Scientist: What surface does this 80-residue minibinder cover on its target, a Fur family zinc uptake regulator from Rhodospira?

The target sequence is MRNRRLAPNHVLVFDALKKAGRPVTAYQLIDAVRGAGISAPPTVYRALNRLISDGLVHKLESTNAFVACAQPHTGGSVAVFTICDTCGNASEFTDETVSEQLAKRALERGFALDKAVVELHGTCATCANSPAQTG

The starting binder is GDDDDEEEIDRFFMELWRLMVRLAKMGMSFEEIERIAKRYFAEFERRMRERGESDDDELRDMFKFMMDMFKELYEKLRRR

Here is the predicted structure of the unmutated complex.
Amino acid sequence: MRNRRLAPNHVLVFDALKKAGRPVTAYQLIDAVRGAGISAPPTVYRALNRLISDGLVHKLESTNAFVACAQPHTGGSVAVFTICDTCGNASEFTDETVSEQLAKRALERGFALDKAVVELHGTCATCANSPAQTG
Amino acid sequence: GDDDDEEEIDRFFMELWRLMVRLAKMGMSFEEIERIAKRYFAEFERRMRERGESDDDELRDMFKFMMDMFKELYEKLRRR
């Protein structure tokens, strides 16, 4: 049971995102929750907006996909998402040093940083350690 | 009231979604389906505005969300 009460449909959408373990598009998400009785786009839309507003879900702009946040929102932290271009898996971390450096660099340019998200594209350890598939 | 408006919004989008899926399964092109959907949405948006509903940005965002979702579905249906 989570500390925070959500409407039943929002819990089902959030659970589906957590079970996916990777970013999913809105279409993939509605397909995943169909067995739980959620089939209407407005239901998924409102659930995602609430979950994003609550800091439980993040929309990855580079892939137009949604992912459950691994850590509670702590305010002021820069969320860093790694996205594997081979398998599609994503993970999240925050780092106080990265957050401080981004804020410092922005301030040096006269910009007051309110929010930052970093999306890193690369290869995950599993895919990097796989035997060569070609050659 | 506000609750009645939310239910009407949900009914509109659910019915439009079902229509778009049916038209796709009948073989209509994405472009024609999109044109029809935009026409229905424009009329719905106008009616909601006349009732004092003023959050046009949220309705438009929801419509875009649904069309993005539908485009992915349409591409999967066309490929199969």
């Amino acid at each position: 049971m989570r500390n925070r009460r959500l409407a039943p449909n929002h819990v089902l959408v959030f659970d589906a995102l957590k079970k996916a373990g990777r970013p999913v598009t809105a279409y993939q998400l509605i397909d995943a929750v169909r067995g739980a009785g959620i089939s209407a786009p407005p239901t998924v839309y409102r659930a995602l907006n609430r979950l994003i507003s609550d800091g439980l879900v993040h929309k990855l702009e580079s892939t137009n996909a949604f992912v459950a946040c691994a850590q509670p929102h702590t305010g002021g932290s820069v969320a860093v998402f790694t996205i594997c271009d081979t398998c599609g898996n994503a993970s999240e971390f925050t780092d106080e040093t990265v957050s401080e450096q981004l804020a410092k660099r922005a301030l040096e340019r006269g910009f007051a940083l309110d929010k930052a998200v970093v999306e890193l594209h690369g290869t995950c350890a599993t895919c990097a350690n796989s035997p060569a598939q070609t050659g | 009231g506000d609750d009645d408006d939310e239910e009407e919004i949900d009914r509109f989008f659910m019915e439009l979604w079902r229509l778009m899926v049916r038209l796709a399964k009948m073989g209509m092109s994405f472009e024609e389906i999109e044109r029809i959907a935009k026409r229905y949405f424009a009329e719905f948006e106008r009616r909601m505005r006349e009732r004092g509903e003023s959050d046009d940005d949220e309705l438009r965002d929801m419509f875009k969300f649904m069309m993005d979702m539908f485009k992915e579905l349409y591409e999967k249906l066309r490929r199969r």

Colleague: A mostly helical patch. Binder helix 1 meets target A40, P41, P42 and R46, while helix 3 lies across target T25, A26, Y27, I30, P41, Y45 and L48. All structures and binding effects here are computed, not measured.

Scientist: In which direction does F65W push binding?

Colleague: Downward, the predictions say. Binder F65 rests against target A26, Y45 and L48. Tryptophan also reaches target P41 and V44, but binder E72 loses its packing against target T25, so the extra bulk may disturb the fit.

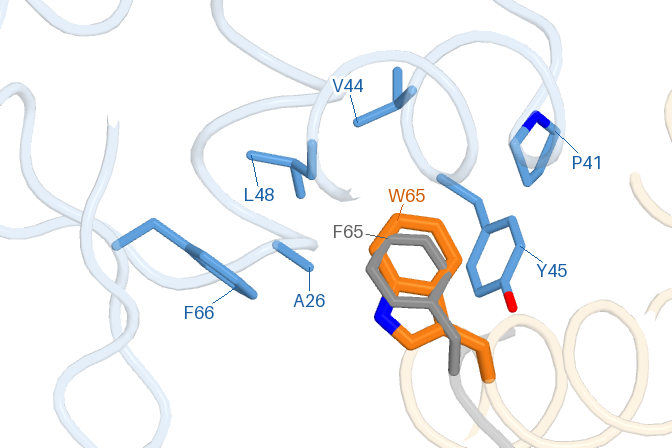
F65W near target A26, Y45 and L48, with the old side chain gray, the new one orange and target residues blue. In every panel, a dashed line is a polar contact in that particular model; some don't hold up in repeat predictions, and the text doesn't count them.

Scientist: Explain briefly how E72Y changes binding.

Colleague: It sharply erodes predicted binding. The glutamate hydrogen-bonds to target T25 and touches Y27. With tyrosine, the binder cannot be reliably placed, so blaming that bond's loss is only an inference.

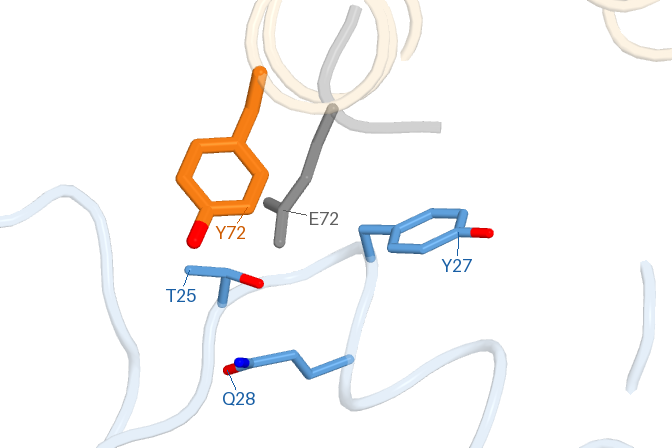
E72Y near target T25, Y27 and Q28.

Scientist: Could you help me understand how D10E affects recognition?

Colleague: Recognition is predicted to suffer. Both acids form a salt bridge with target R46, so the contacts don't explain the difference.

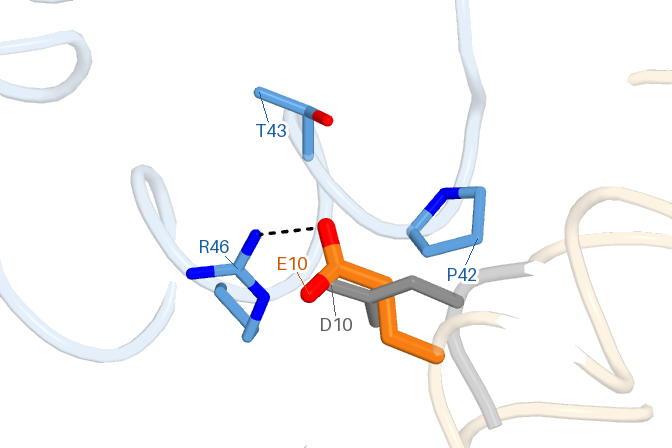
D10E near target P42, T43 and R46.

Scientist: How would you characterise the impact of F65L/E72D on the bound state?

Colleague: The modelled bound state is greatly destabilised, and no dependable pose emerges. Smaller side chains might fall short of target Y45 and T25, but neither change can be singled out.

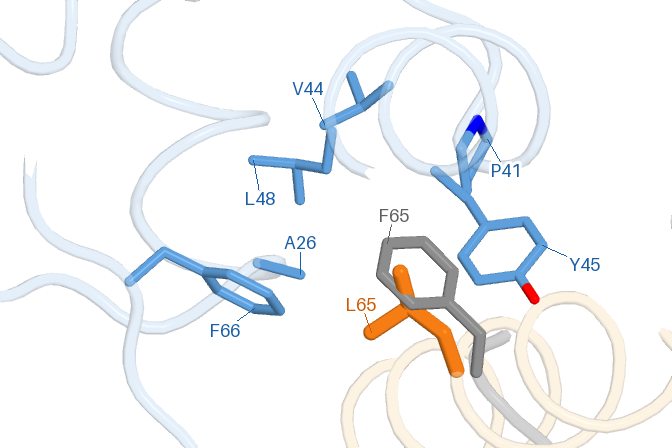
F65L near target A26, Y45 and L48.

Scientist: Which way does M69A push binding?

Colleague: Upward, as computed, and this variant becomes the parent sequence. Methionine touches target A26, Y27, I30 and P41; alanine keeps only A26 and Y27, and binder D61 loses its hydrogen bond to target Y45. Those losses don't explain a gain, though a small, helix-friendly residue may seat better.

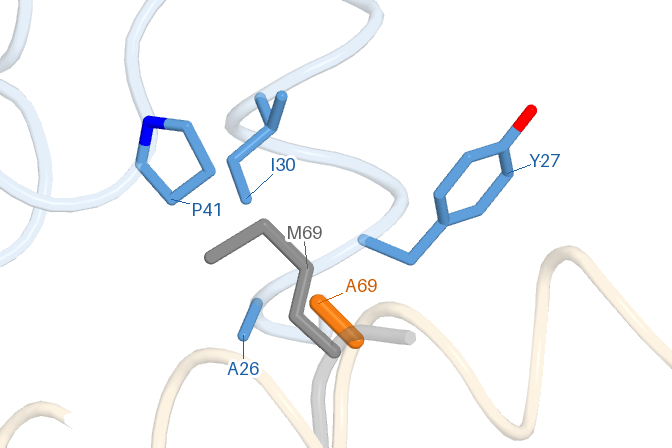
M69A near target A26, Y27, I30 and P41.

Scientist: What does E6Y/F65I do to binding?

Colleague: It erodes predicted binding severely. Binder position 6 trades its salt bridge with target R46 for a hydrogen bond to R50. Isoleucine keeps target Y45, L48 and F66 but misses A26 and V44, which the ring reaches. Either change could be responsible.

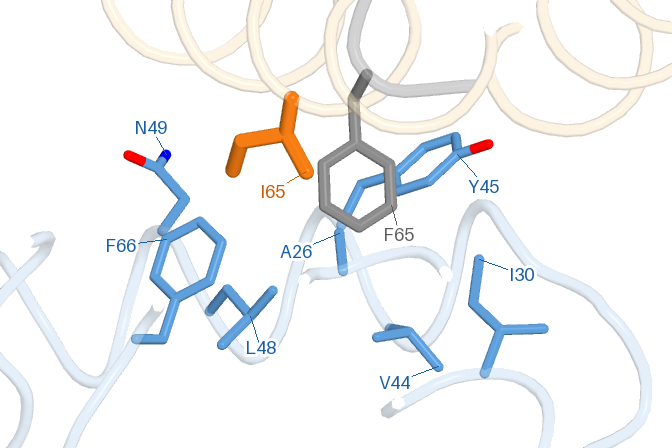
F65I near target V44, Y45, L48 and F66.

Scientist: I wonder how F13I/D61N affects recognition.

Colleague: Predicted recognition improves, and both changes join M69A in the parent sequence. Binder I13 keeps target P42 and adds Y45, while binder position 61 leaves target Y45 to hydrogen-bond with N49. The pose shifts, bringing binder E58 against target N49 too. The new arrangement may fit better, but the credit belongs to the pair.

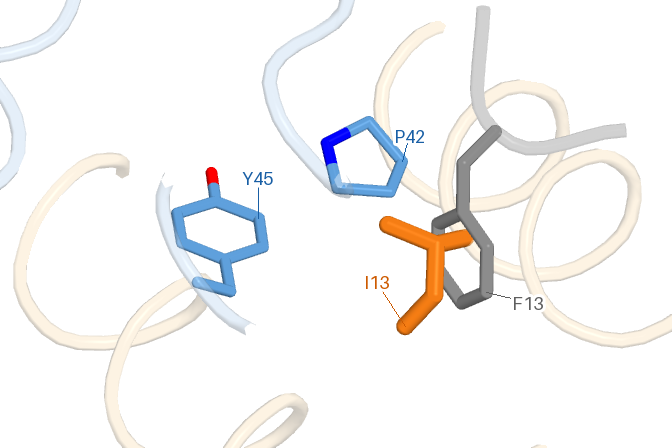
F13I near target P42 and Y45.

Scientist: What is the impact of E72L on the bound state?

Colleague: It is predicted to be strongly destabilised. Leucine still touches target Y27 but cannot hydrogen-bond to T25. The binder moves, and its N61 loses the bond to target N49, suggesting that E72 helps anchor the pose.

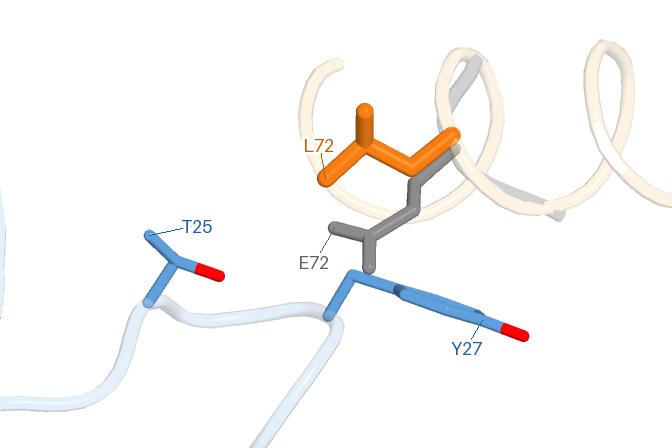
E72L near target T25 and Y27, with the old binder laid onto the new pose.

Scientist: In which direction does E58K move binding?

Colleague: Steeply downward, by prediction. Glutamate lies against target N49, whereas lysine only grazes Y45, and binder N61 loses its hydrogen bond. A positive charge may be unwelcome near target R46.

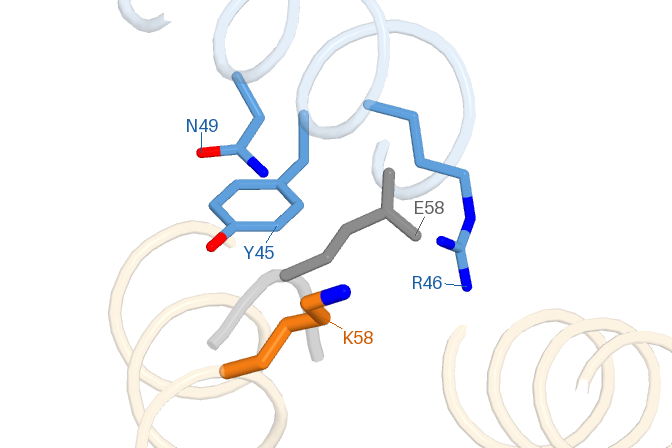
E58K near target Y45, R46 and N49.

Scientist: How does I9L/E58D change binding?

Colleague: It erodes computed binding. Either residue at binder position 9 scarcely reaches target R46. The shorter acid at 58 leaves target N49 to hydrogen-bond with Y45, and binder N61's bond disappears. That rearrangement may be the cost, though neither change is isolated.

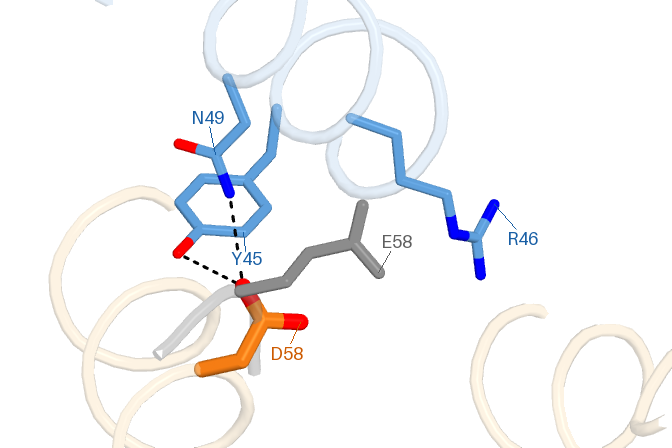
E58D near target Y45, R46 and N49.

Scientist: How well does the D10N/L73I variant recognise the target?

Colleague: Recognition suffers in the predictions. Asparagine replaces the salt bridge to target R46 with a hydrogen bond, isoleucine stays against target Y27, and the pose shifts. Lost charge pairing is a plausible cause, but L73I may contribute.

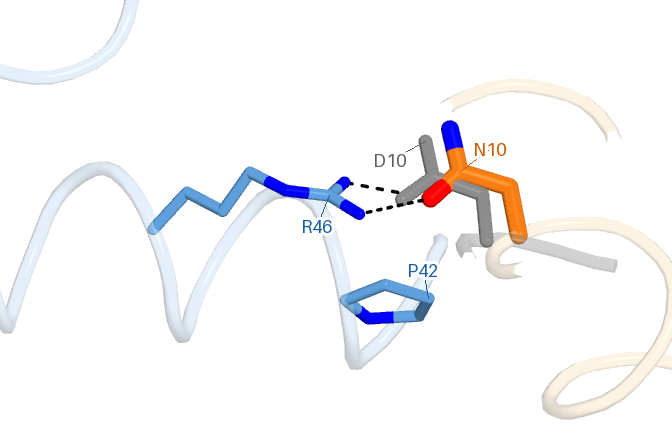
D10N near target P42 and R46.

Scientist: How would you describe the bound state with D10V/E72D?

Colleague: Greatly destabilised, as modelled. Valine touches target P42 but cannot pair with R46. Binder D72 retains the contacts with target T25 and Y27, while binder E58's packing and N61's bond at target N49 are lost. The missing salt bridge is a suspect, without clearing E72D.

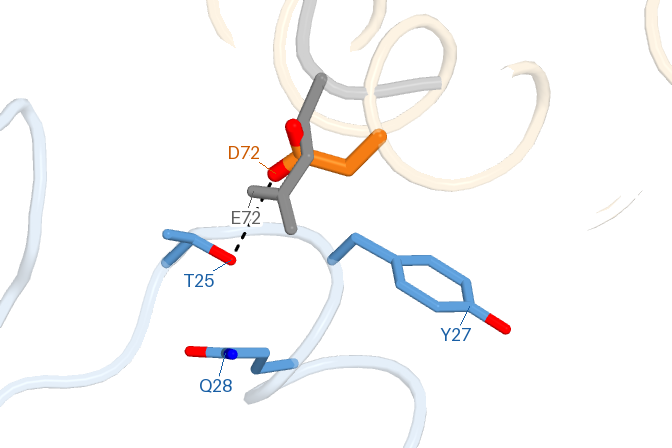
E72D near target T25, Y27 and Q28.

Scientist: Where does E6N push binding?

Colleague: Nowhere much; predicted binding stays about level, and the parent sequence keeps E6. Asparagine still rests against target R46 without the salt bridge, perhaps tolerated because binder D10 also supplies one.

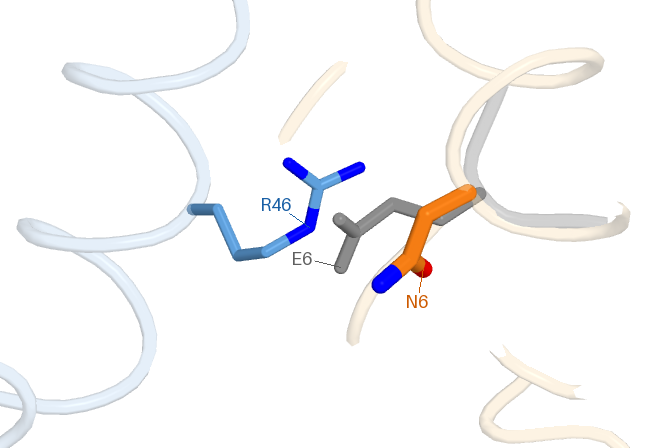
E6N near target R46.

Scientist: Explain how I9V/F65K changes binding.

Colleague: It erodes predicted binding badly, leaving the pose uncertain. In the parent sequence, I9 only brushes target R46, but binder F65 nestles among target Y45, L48, N49, I52 and F66. A charge in that largely nonpolar patch is probably costly, although I9V's share is unknown.

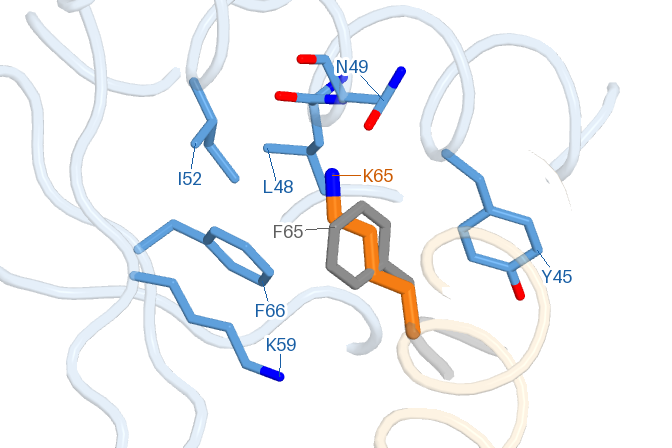
F65K near target Y45, L48, I52 and F66, with the variant laid onto the earlier design's pose.

Scientist: Help me understand the effect of L73Q on recognition.

Colleague: Recognition is expected to suffer. Glutamine, like leucine, touches target Y27, but a polar amide may suit that ring less well. Binder E58's packing and N61's bond at target N49 also disappear.

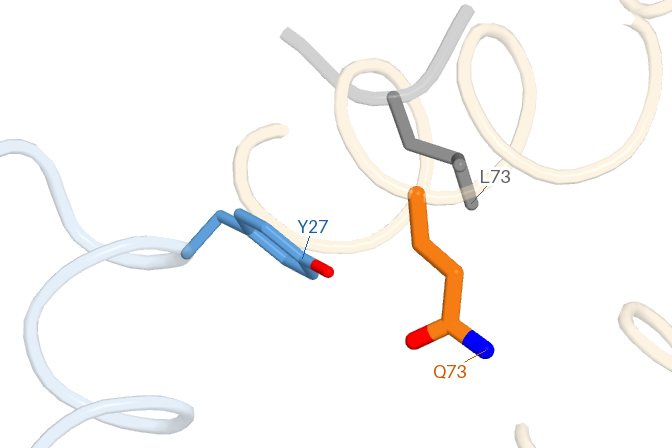
L73Q near target Y27.

Scientist: How does F65H affect the bound state?

Colleague: The computed bound state is heavily destabilised. Histidine keeps target Y45 and F66 and hydrogen-bonds to N49, but loses L48 and I52, while binder N61 loses its own bond. The new polar contact apparently cannot replace what is given up.

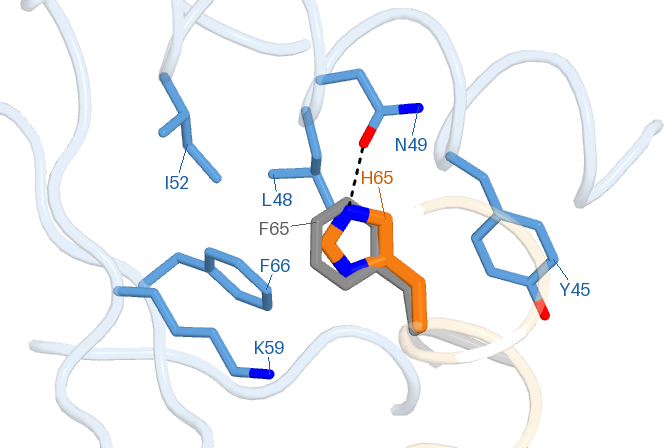
F65H near target Y45, L48, N49, I52 and F66.

Scientist: Which design comes out best overall?

Colleague: The one carrying F13I/D61N/M69A, predicted to bind far better than the start, with a confidently modelled interface.

Its sequence is GDDDDEEEIDRFIMELWRLMVRLAKMGMSFEEIERIAKRYFAEFERRMRERGESDDDELRNMFKFMMDAFKELYEKLRRR

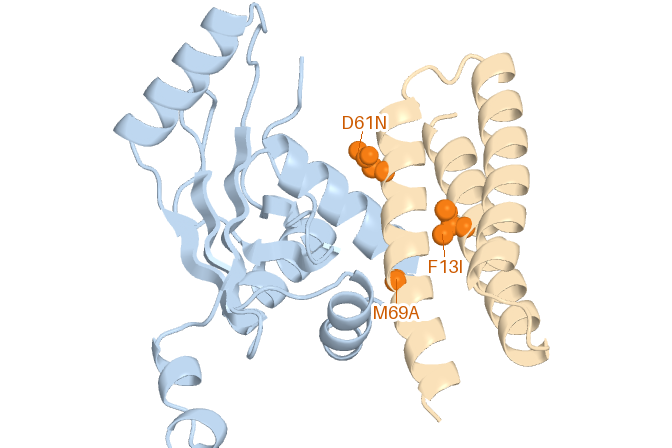
The whole final complex, with the target pale blue, the binder pale orange and side chains that differ from the start as orange spheres.

Scientist: So what does this target want from a binder?

Colleague: The predictions favor phenylalanine at binder position 65, against target Y45, L48, I52 and F66; glutamate at 72, bonding to target T25; and aspartate at 10, pairing with target R46. They favor small A69 and nonpolar L73 on the binder beside target Y27. They also favor binder I13 and N61 together, in a pose where N61 and E58 meet target N49. Binder D68 pairs with target K59, though no variant tests it, and the charge at binder position 6 looks dispensable.

On the binder, the predictions argue against enlarging the ring at 65 or making it polar, and against tyrosine or leucine at 72, lysine at 58, glutamine at 73 and even a longer acid at 10. They don't reward extra contacts as such: W65 reaches more of the target and fares worse, while A69 reaches less and fares better.